Side-chain swaps in an antibody against LppO

The antibody in this series covered a stretch of beta strands and their neighbouring loops on LppO, a putative lipoprotein from Mycobacterium tuberculosis. The surface was largely polar, with acidic and basic side chains lying among small residues and a few hydrophobic ones.

The target sequence: CSAHSGPGSPPSAPSAPAAATVMVEGHTHTISGVVECRTSPAVRTATPSESGTQTTRVNAHDDSASVTLSLSDSTPPDVNGFGISLKIGSVDYQMPYQPVQSPTQVEATRQGKSYTLTGTGHAVIPGQTGMRELPFGVHVTCP

The starting antibody Fv: VH: QITLKESGPTLVKPTQTLTLTCTFSGFSLSTSYVSISWIRQPPGKALEWLALINLEDDKGNNPSLKSRLTVTKDTSKNQVVLTMTNMDPVDTATYYCARADFYYTVDYWGQGTLVTVSS VL: DIQMTQSPSSLSTSVGDRVTITCRASQGILRDLAWYQQKPGKAPKLLIYEASKLQSGVASRFSGSGSGTDFTFTISSLQPEDVATYFCQQGFVPPLTFGQGTKLEIK

This is the structural model for those sequences.
């Protein structure tokens, strides 16, 4: 037998597991819950209108955070909307988003099964009046 | 046929811990994208969501009640258990277990059980 | 938390009339809104999901519309068996929240 170091290539690197990470105002949390993703035909008559031909919905949550995303299949993806909840200590950040006039405050990119969203959003903090414009980020990998 | 049923005590004294069991059939938590939610309704008042749990033990809790709630499951028995500590008369309500889908829509409800908290 | 505000809180009308109930979310929730019917002493029953989709087995006189923050539930021709309380519910983000309900009665 002349099998030098054994037959075959080294195993491929494992693909990244499904995961979701959220950041609001510099506070970052990796969600321990399962990332759930579902793709369906885009609904042009929705408010806001769902662009592209398909829409991917992403849900992830744990005791400290939740993320709901609605993303088009365009390149780059359009963000139809999202909701982020993040608890840090006694402070609960709640950041909804839907495009109203200017989607340029939110940027989304897709690479394979991963989506990265960045920008500024309007957050509500319970016990405080009004909304605050805060930096945010989301990185999610679908299963 | 999908069904859910709540069981447990119907009368609890103030400060005691409530334990309710949801037994469900016709589906399994191993079916993707479903969860069991606990929802209550005080007499004559709005529904209030308490907690959810799915196959992966991903849990959500109503933030106003988080320190008092525990949700656990036994997937092999198709059961979910809600524990709520330090009961008070304001917690008197009908307690429902229910199935929620991917979109957090509650598509199947148990019949509910009235829990009265009084001395 | 996303507050859901229903209007009106109660309504009394006649068999055959068109009934309209509205629900407003305190922030945008896309199409993630459901409508439930609850008869006295019974658990709620899902009627409408994703704002406008009719649940299987639900009569076609029930309908829903809207997206974003403003939603409408309609019964096209009220029947005696429709006496109930109707609730909207957002499914956009936890905690899941419900409207206060609209009690519907027949004159």
């Amino acid at each position: 037998c002349s099998a030098h170091s054994g037959p075959g290539s080294p195993p491929s690197a494992p693909s990244a597991p499904a995961a979701a990470t959220v950041m609001v105002e510099g506070h970052t949390h990796t969600i321990s819950g399962v990332v759930e993703c579902r793709t369906s035909p885009a609904v042009r008559t929705a408010t806001p209108s769902e662009s592209g031909t398909q829409t991917t919905r992403v849900n992830a949550h744990d005791d400290s955070a939740s993320v709901t995303l609605s993303l088009s299949d365009s390149t780059p993806p359009d963000v139809n909307g999202f909701g982020i909840s993040l608890k840090i200590g006694s402070v609960d950040y709640q950041m909804p988003y839907q495009p109203v006039q200017s989607p340029t405050q939110v940027e989304a990119t897709r690479q394979g099964k991963s989506y990265t969203l960045t920008g500024t959003g309007h957050a509500v903090i319970p016990g405080q009046t009004g909304m605050r414009e805060l930096p945010f980020g989301v990185h999610v990998t679908c299963p | 046929q999908i069904t859910l049923k709540e069981s447990g005590p119907t009368l609890v004294k103030p400060t005691q811990t409530l334990t309710l069991t949801c037994t469900f059939s016709g589906f399994s938590l191993s079916t993707s994208y479903v969860s069991i939610s606990w929802i209550r309704q005080p007499p004559g008042k709005a529904l209030e969501w308490l907690a959810l749990i799915n196959l992966e033990d991903d849990k959500g809790n109503n933030p106003s009640l988080k320190s008092r709630l525990t949700v656990t499951k036994d997937t092999s028995k198709n059961q979910v258990v809600l524990t709520m500590t330090n009961m008070d008369p304001v917690d008197t309500a009908t307690y429902y277990c229910a199935r929620a889908d991917f979109y957090y829509t509650v598509d199947y409800w148990g019949q509910g059980t009235l829990v009265t908290v009084s001395s | 938390d996303i507050q859901m505000t229903q209007s009106p809180s109660s309504l009394s009308t006649s068999v055959g009339d068109r009934v309209t109930i509205t629900c407003r979310a305190s922030q945008g929730i896309l199409r993630d809104l459901a409508w439930y019917q609850q008869k006295p002493g019974k658990a709620p029953k899902l009627l409408i999901y994703e704002a406008s989709k009719l649940q299987s087995g639900v009569a076609s006189r029930f309908s829903g519309s809207g997206s974003g923050t403003d939603f409408t539930f309609t019964i096209s021709s009220l029947q005696p068996e429709d006496v109930a309380t109707y609730f909207c519910q957002q499914g956009f983000v936890p905690p899941l929240t419900f409207g206060q309900g609209t009690k519907l009665e027949i004159k």

All structures here were modelled, and each effect on binding was judged from a computed assessment of the interface, not measured. Antibody residues carry a VH or VL label, and numbering runs sequentially along each chain. Each variant was built on and compared with the parent sequence, meaning the best design up to that point.

The first variant carried VH p.Leu52Asn, and predicted affinity fell. This CDR-H2 leucine had only grazed target His61, yet with asparagine the antibody had no reliable placement on LppO, and so no new contacts that could be trusted. Such a faint original contact did not explain the loss.

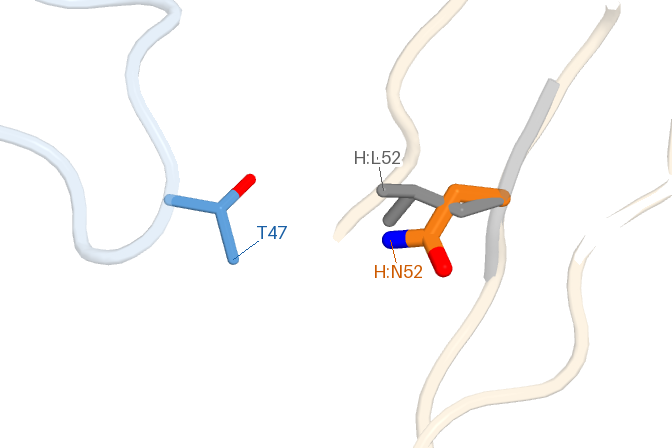
VH p.Leu52Asn and target Thr47, with the parent overlaid on the variant's pose, the old side chain in gray, the new one in orange and the target in blue. Throughout, dashed lines are the polar contacts of just the one model drawn; a bond that most other predictions lack is treated as absent in the text.

With VL p.Asp32Tyr, computed binding went down. The CDR-L1 aspartate had formed a salt bridge with target Arg57. Tyrosine removed the negative charge and added bulk, either of which might explain why the pose became uncertain.

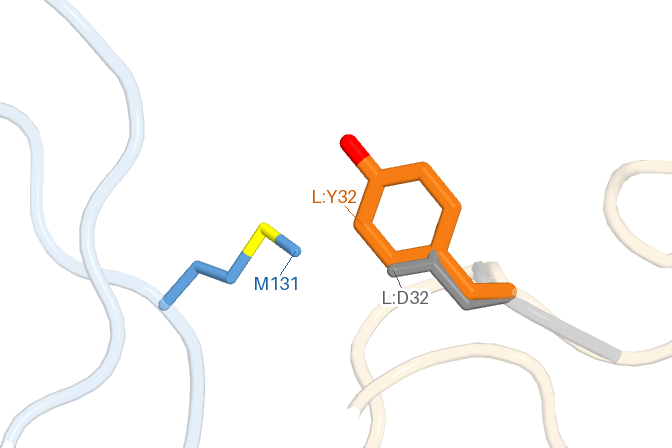
VL p.Asp32Tyr and target Met131, with the parent overlaid on the variant's pose.

Pairing VH p.Glu56Tyr with VL p.Ile29His gave a predicted loss. VH Glu56 in CDR-H2 had rested against target Val34, while VL Ile29 in CDR-L1 had just brushed target Gln98. The variant lacked a dependable pose, and the effects of the two swaps could not be separated.

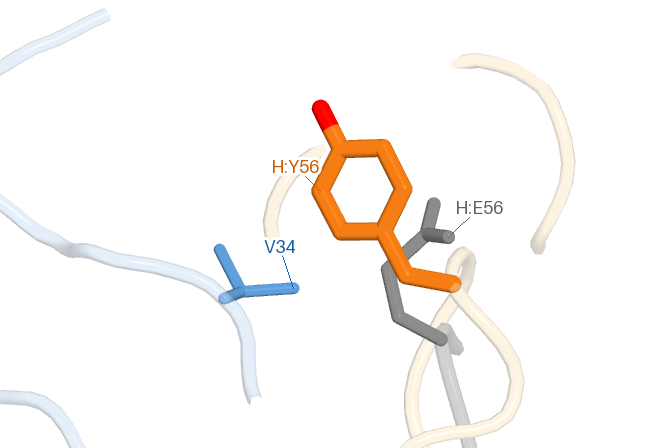
VH p.Glu56Tyr, shown with target Val34.

Next came VL p.Asp32Asn, for which predicted affinity fell. Asparagine is about the size of aspartate but cannot form a salt bridge with target Arg57, and no convincing complex emerged. Taken with the tyrosine result, this suggested that the position needed its negative charge.

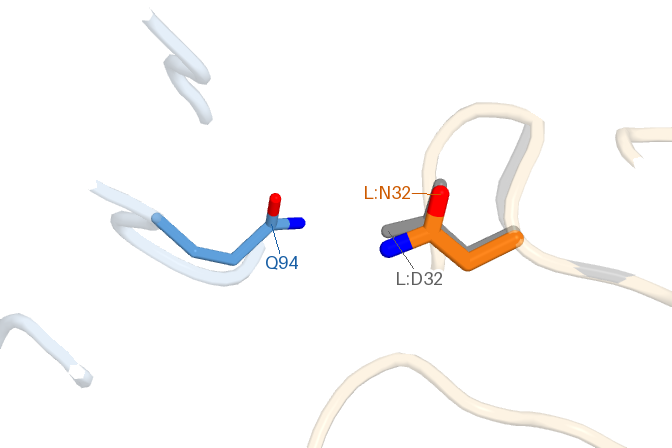
VL p.Asp32Asn and target Gln94, with the parent overlaid.

VH p.Gly60Gln and VL p.Arg31Tyr together produced a large predicted gain. In CDR-H2, glycine had hardly reached target His61, whereas glutamine lay against it and formed a hydrogen bond, although VH Tyr104 lost its own bond to that histidine. In CDR-L1, tyrosine kept the arginine's contacts with target Val43 and Ala46, and replaced its salt bridge to target Glu50 with packing and a hydrogen bond. Both swaps plausibly gave a closer fit, but neither could be credited alone. Both entered the parent sequence.

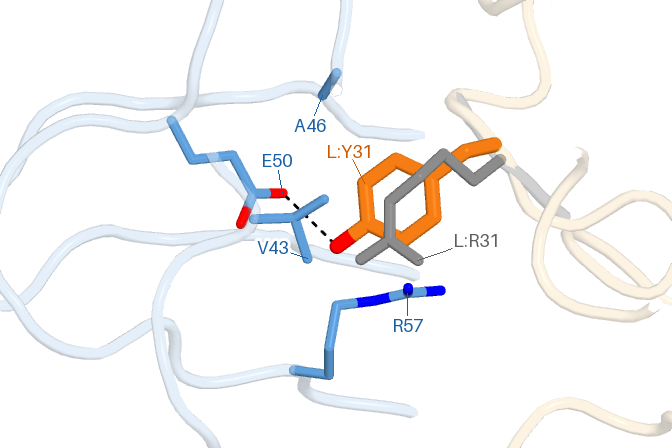
VL p.Arg31Tyr, shown with target Val43, Ala46, Glu50 and Arg57.

Computed binding went down sharply with VH p.Phe102Gln. This CDR-H3 phenylalanine had nestled among target Glu36, Arg38, Arg57 and Asn59. Although polar, such side chains offer carbon stems and flat end groups for a ring to lie against. Flexible glutamine probably matched them poorly, and the antibody could not be placed with confidence.

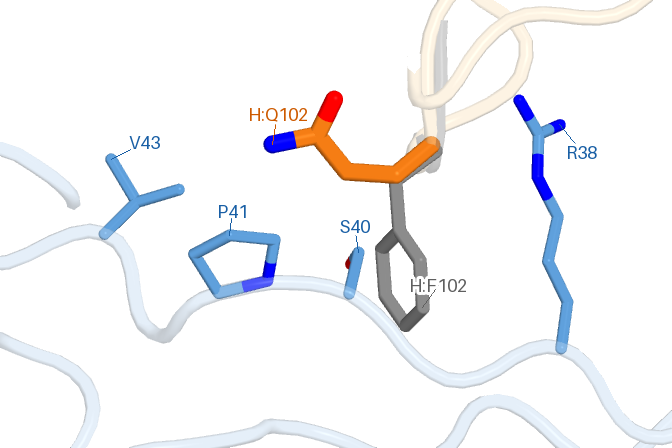
VH p.Phe102Gln and target Arg38, Ser40, Pro41 and Val43, with the parent overlaid.

At the same position, VH p.Phe102His brought a large predicted loss. No trustworthy pose replaced the phenylalanine's contacts. Histidine is aromatic but smaller and more polar, so a ring alone was apparently not enough beside the target's arginines.

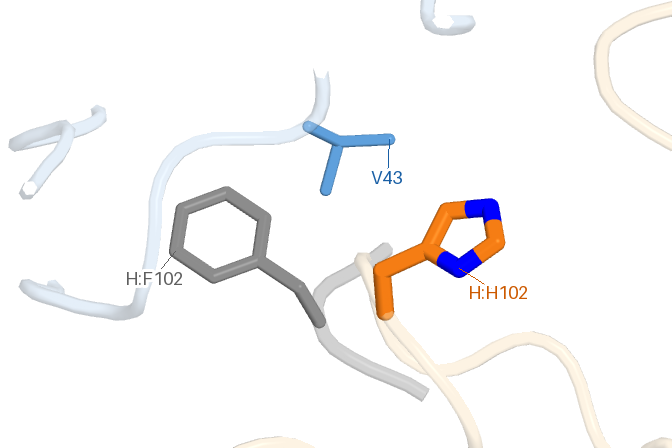
VH p.Phe102His and target Val43, with the parent overlaid.

When VH p.Tyr33Glu was combined with VH p.Gln60Tyr, predicted affinity fell. VH Tyr33 in CDR-H1 had leaned on target Glu36 and Arg38 and hydrogen-bonded to the backbone of target Cys37. Glutamate traded these contacts for a salt bridge to target Arg38. The new VH Tyr60 lay against target His61 and Asp62 without the glutamine's hydrogen bond.

Elsewhere, the VH Ser32 backbone gained a hydrogen bond to target Arg38 and VH Tyr104 regained its bond to target His61, while VH Phe102 lost its packing with target Asn59 and VL Leu30 left target Gln98. The new polar contacts seemingly did not make up for what was lost, though neither swap could be singled out.

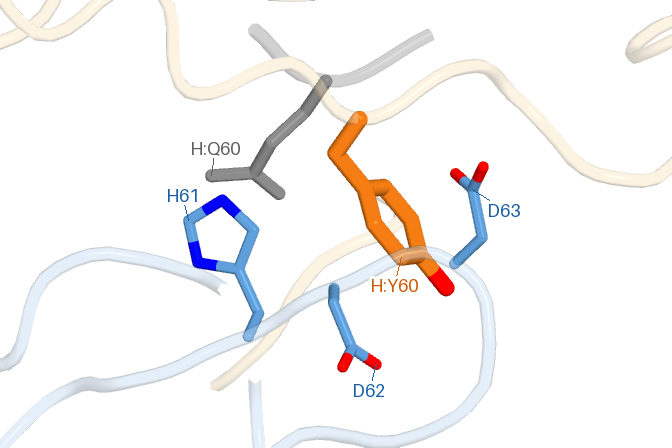
VH p.Gln60Tyr, shown with target His61, Asp62 and Asp63.

A variant with VH p.Lys59Tyr and VL p.Leu30Tyr showed a large predicted loss. The CDR-H2 lysine had only skimmed target His61, and the CDR-L1 leucine had sat against target Gln98. With the resulting pose uncertain, it was unclear which ring was poorly tolerated, or whether both were.

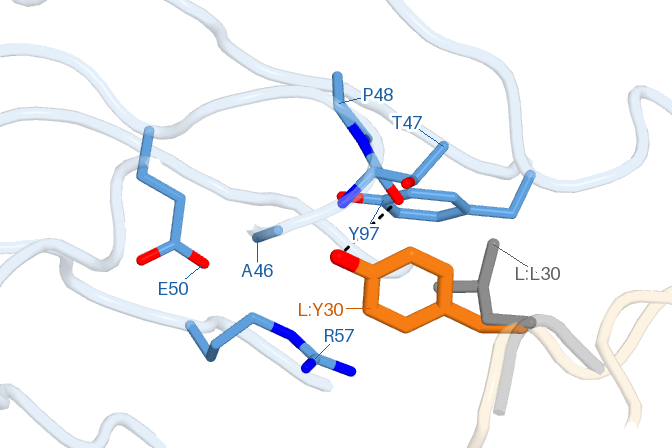
VL p.Leu30Tyr and target Ala46, Thr47, Pro48, Glu50, Arg57 and Tyr97, with the parent overlaid.

The single swap VL p.Leu30Ser sent computed binding down steeply. Serine offered little of the hydrophobic surface that leucine had set against target Gln98, and the complex had no settled arrangement. The leucine's bulk may have supported either the interface or the shape of its own loop.

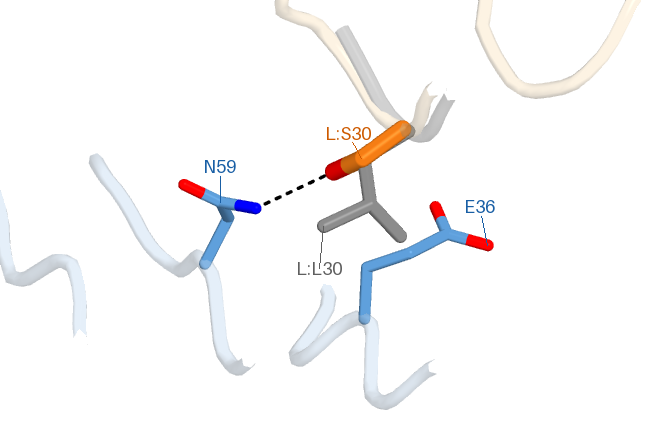
VL p.Leu30Ser and target Glu36 and Asn59, with the parent overlaid.

With VH p.Phe102Ala and VL p.Val93Thr, predicted affinity fell a long way. Alanine removed the ring that had lain against target Arg38 and Arg57, while the CDR-L3 valine had made only glancing contact with target Thr68 and Gly83. No reliable pose remained. The earlier swaps made the missing ring the likelier cause, but this variant did not isolate it.

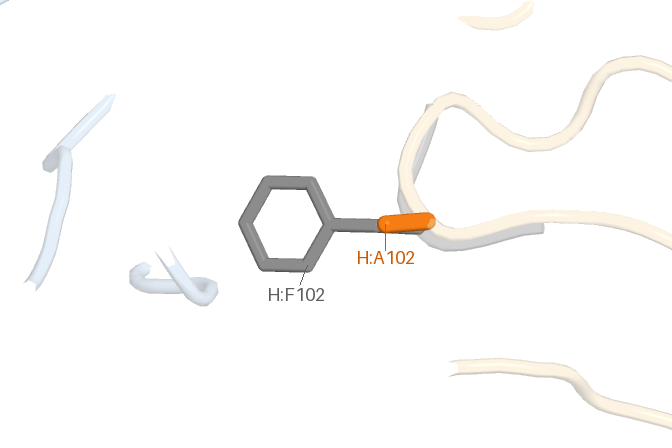
VH p.Phe102Ala with the parent overlaid and no target residue near enough to draw.

VH p.Leu55Tyr made computed binding go up. The CDR-H2 leucine had no consistent contact with LppO, but tyrosine reached target Glu36, pressing against it and forming a hydrogen bond. Its greater length, and a hydroxyl able to donate to a carboxylate, probably accounted for the predicted gain. The swap joined the parent sequence.

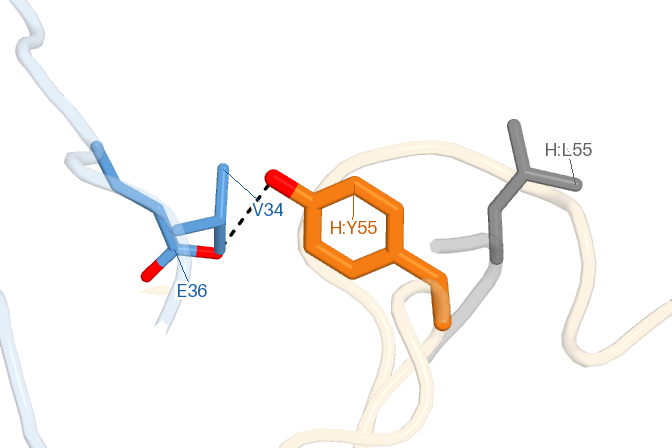
VH p.Leu55Tyr, shown with target Val34 and Glu36.

After VH p.Phe102Asn, predicted affinity was essentially unchanged. The antibody shifted, and in place of the ring's contacts with the arginines, asparagine hydrogen-bonded to target Glu36 and His61 and the backbones of target Val34 and Asn59. VH Tyr33 and VH Tyr55 picked up target Val34, and VH Asn54 bonded to target His61. Meanwhile VH Gln60 left that histidine and VH Tyr103 left target Arg57. A polar network in a different pose appeared to compensate for the ring, but the parent sequence kept phenylalanine.

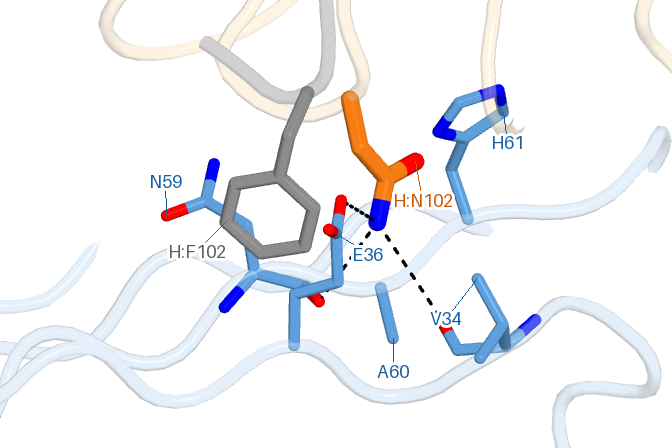
VH p.Phe102Asn and target Val34, Glu36, Asn59, Ala60 and His61, with the parent overlaid.

VH p.Gln60Asn left computed binding about level. The shorter amide gave up target His61 and hydrogen-bonded to the backbone of target Asp62. Farther away, VL Gln27 bonded to target Gln94 and VL Leu30 met target Gly81, while VL Asp1 came near the similarly charged target Asp92. Either amide seemed to serve, and glutamine stayed.

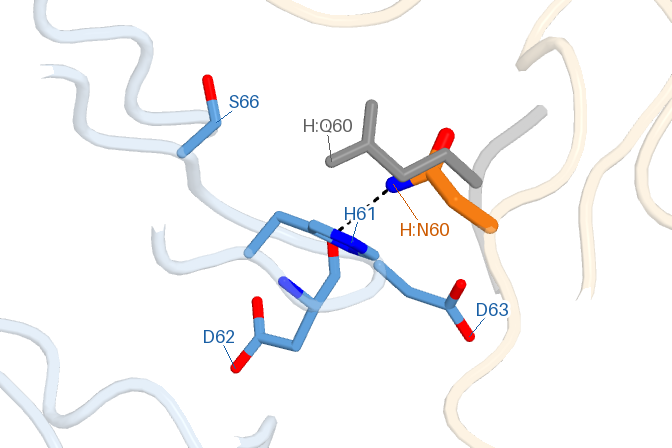
VH p.Gln60Asn, shown with target His61, Asp62, Asp63 and Ser66.

With VL p.Val93Tyr, predicted affinity rose. Where valine had scarcely reached target Thr68 and Gly83, tyrosine lay across target Ser66, Gly83 and Ser85. These small strand residues likely left a flat, open patch suited to a broad ring. VH Gln60 lost its hydrogen bond to target His61 but settled against target Asp62, and VH Tyr104 came to rest on the histidine. The swap was carried forward.

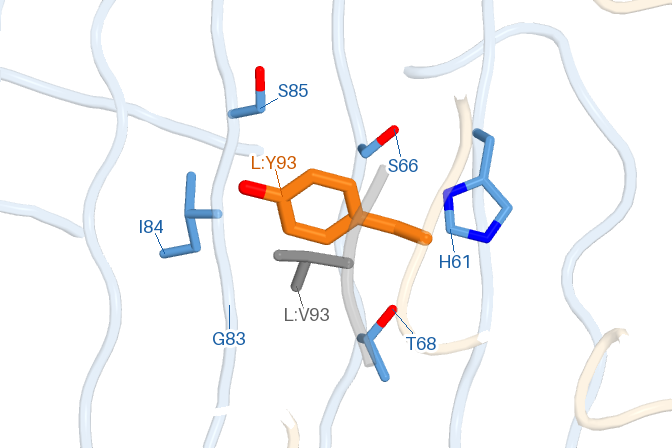
VL p.Val93Tyr, shown with target His61, Ser66, Thr68, Gly83, Ile84 and Ser85.

On this updated parent sequence, VH p.Phe102Gln gave a large predicted loss. Phenylalanine had been touching target Glu36, Cys37, Arg38, Arg57 and Asn59, with its backbone hydrogen-bonded to that asparagine. Glutamine again left the pose unresolved, so the added tyrosines had not made this swap tolerable.

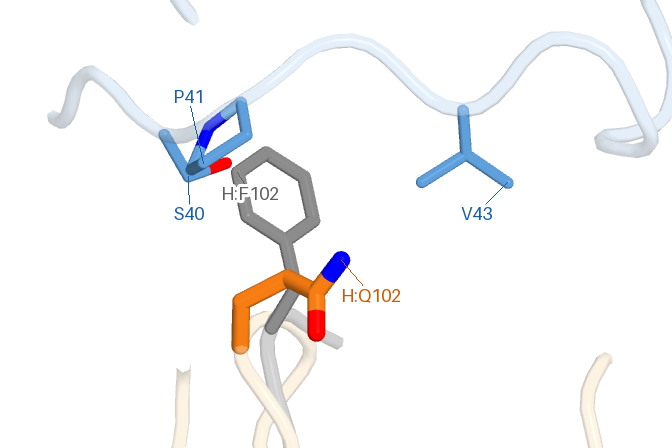
VH p.Phe102Gln and target Ser40, Pro41 and Val43, with the parent overlaid.

The best design overall combined VH p.Leu55Tyr, VH p.Gly60Gln, VL p.Arg31Tyr and VL p.Val93Tyr. It showed a large predicted gain over the start, with a confidently modelled interface.

Its sequence: VH: QITLKESGPTLVKPTQTLTLTCTFSGFSLSTSYVSISWIRQPPGKALEWLALINYEDDKQNNPSLKSRLTVTKDTSKNQVVLTMTNMDPVDTATYYCARADFYYTVDYWGQGTLVTVSS VL: DIQMTQSPSSLSTSVGDRVTITCRASQGILYDLAWYQQKPGKAPKLLIYEASKLQSGVASRFSGSGSGTDFTFTISSLQPEDVATYFCQQGFYPPLTFGQGTKLEIK

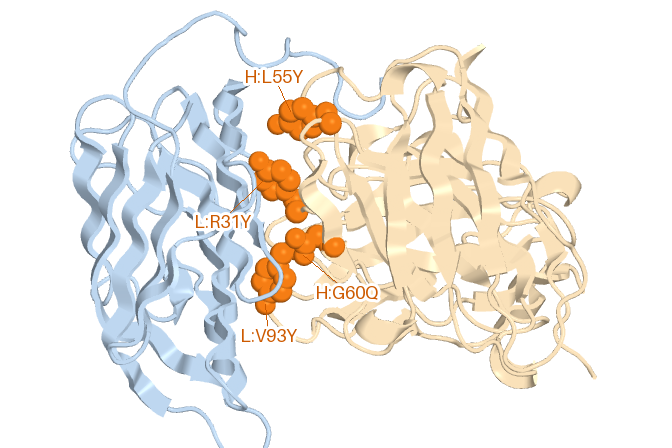
The whole final complex, with LppO in pale blue, the antibody in pale orange and the side chains that differ from the start as orange spheres.

For a binder to this face of LppO, the predictions favored aromatic rings laid over a polar surface, supported by a well-placed charge. The core was VH Phe102 among target Glu36, Arg38, Arg57 and Asn59, with acidic VL Asp32 paired to target Arg57. Hydrophobic VL Leu30 was also worth keeping, although its target partner changed from Gln98 to Pro48 by the end. Around them, the predictions preferred VH Tyr55 at target Glu36 and VL Tyr93 over the small residues around target Gly83. VL Tyr31 at target Glu50 and an amide at VH 60 were supported as a pair, and the case for keeping VH Tyr33 also rested on a double swap.

The predictions argued against neutralizing VL Asp32, shrinking VL Leu30 to serine, replacing VH Leu52 with asparagine, or putting glutamine or histidine at VH 102. Of the replacements tried at VH 102, only asparagine held computed binding steady, and it did so in a shifted pose.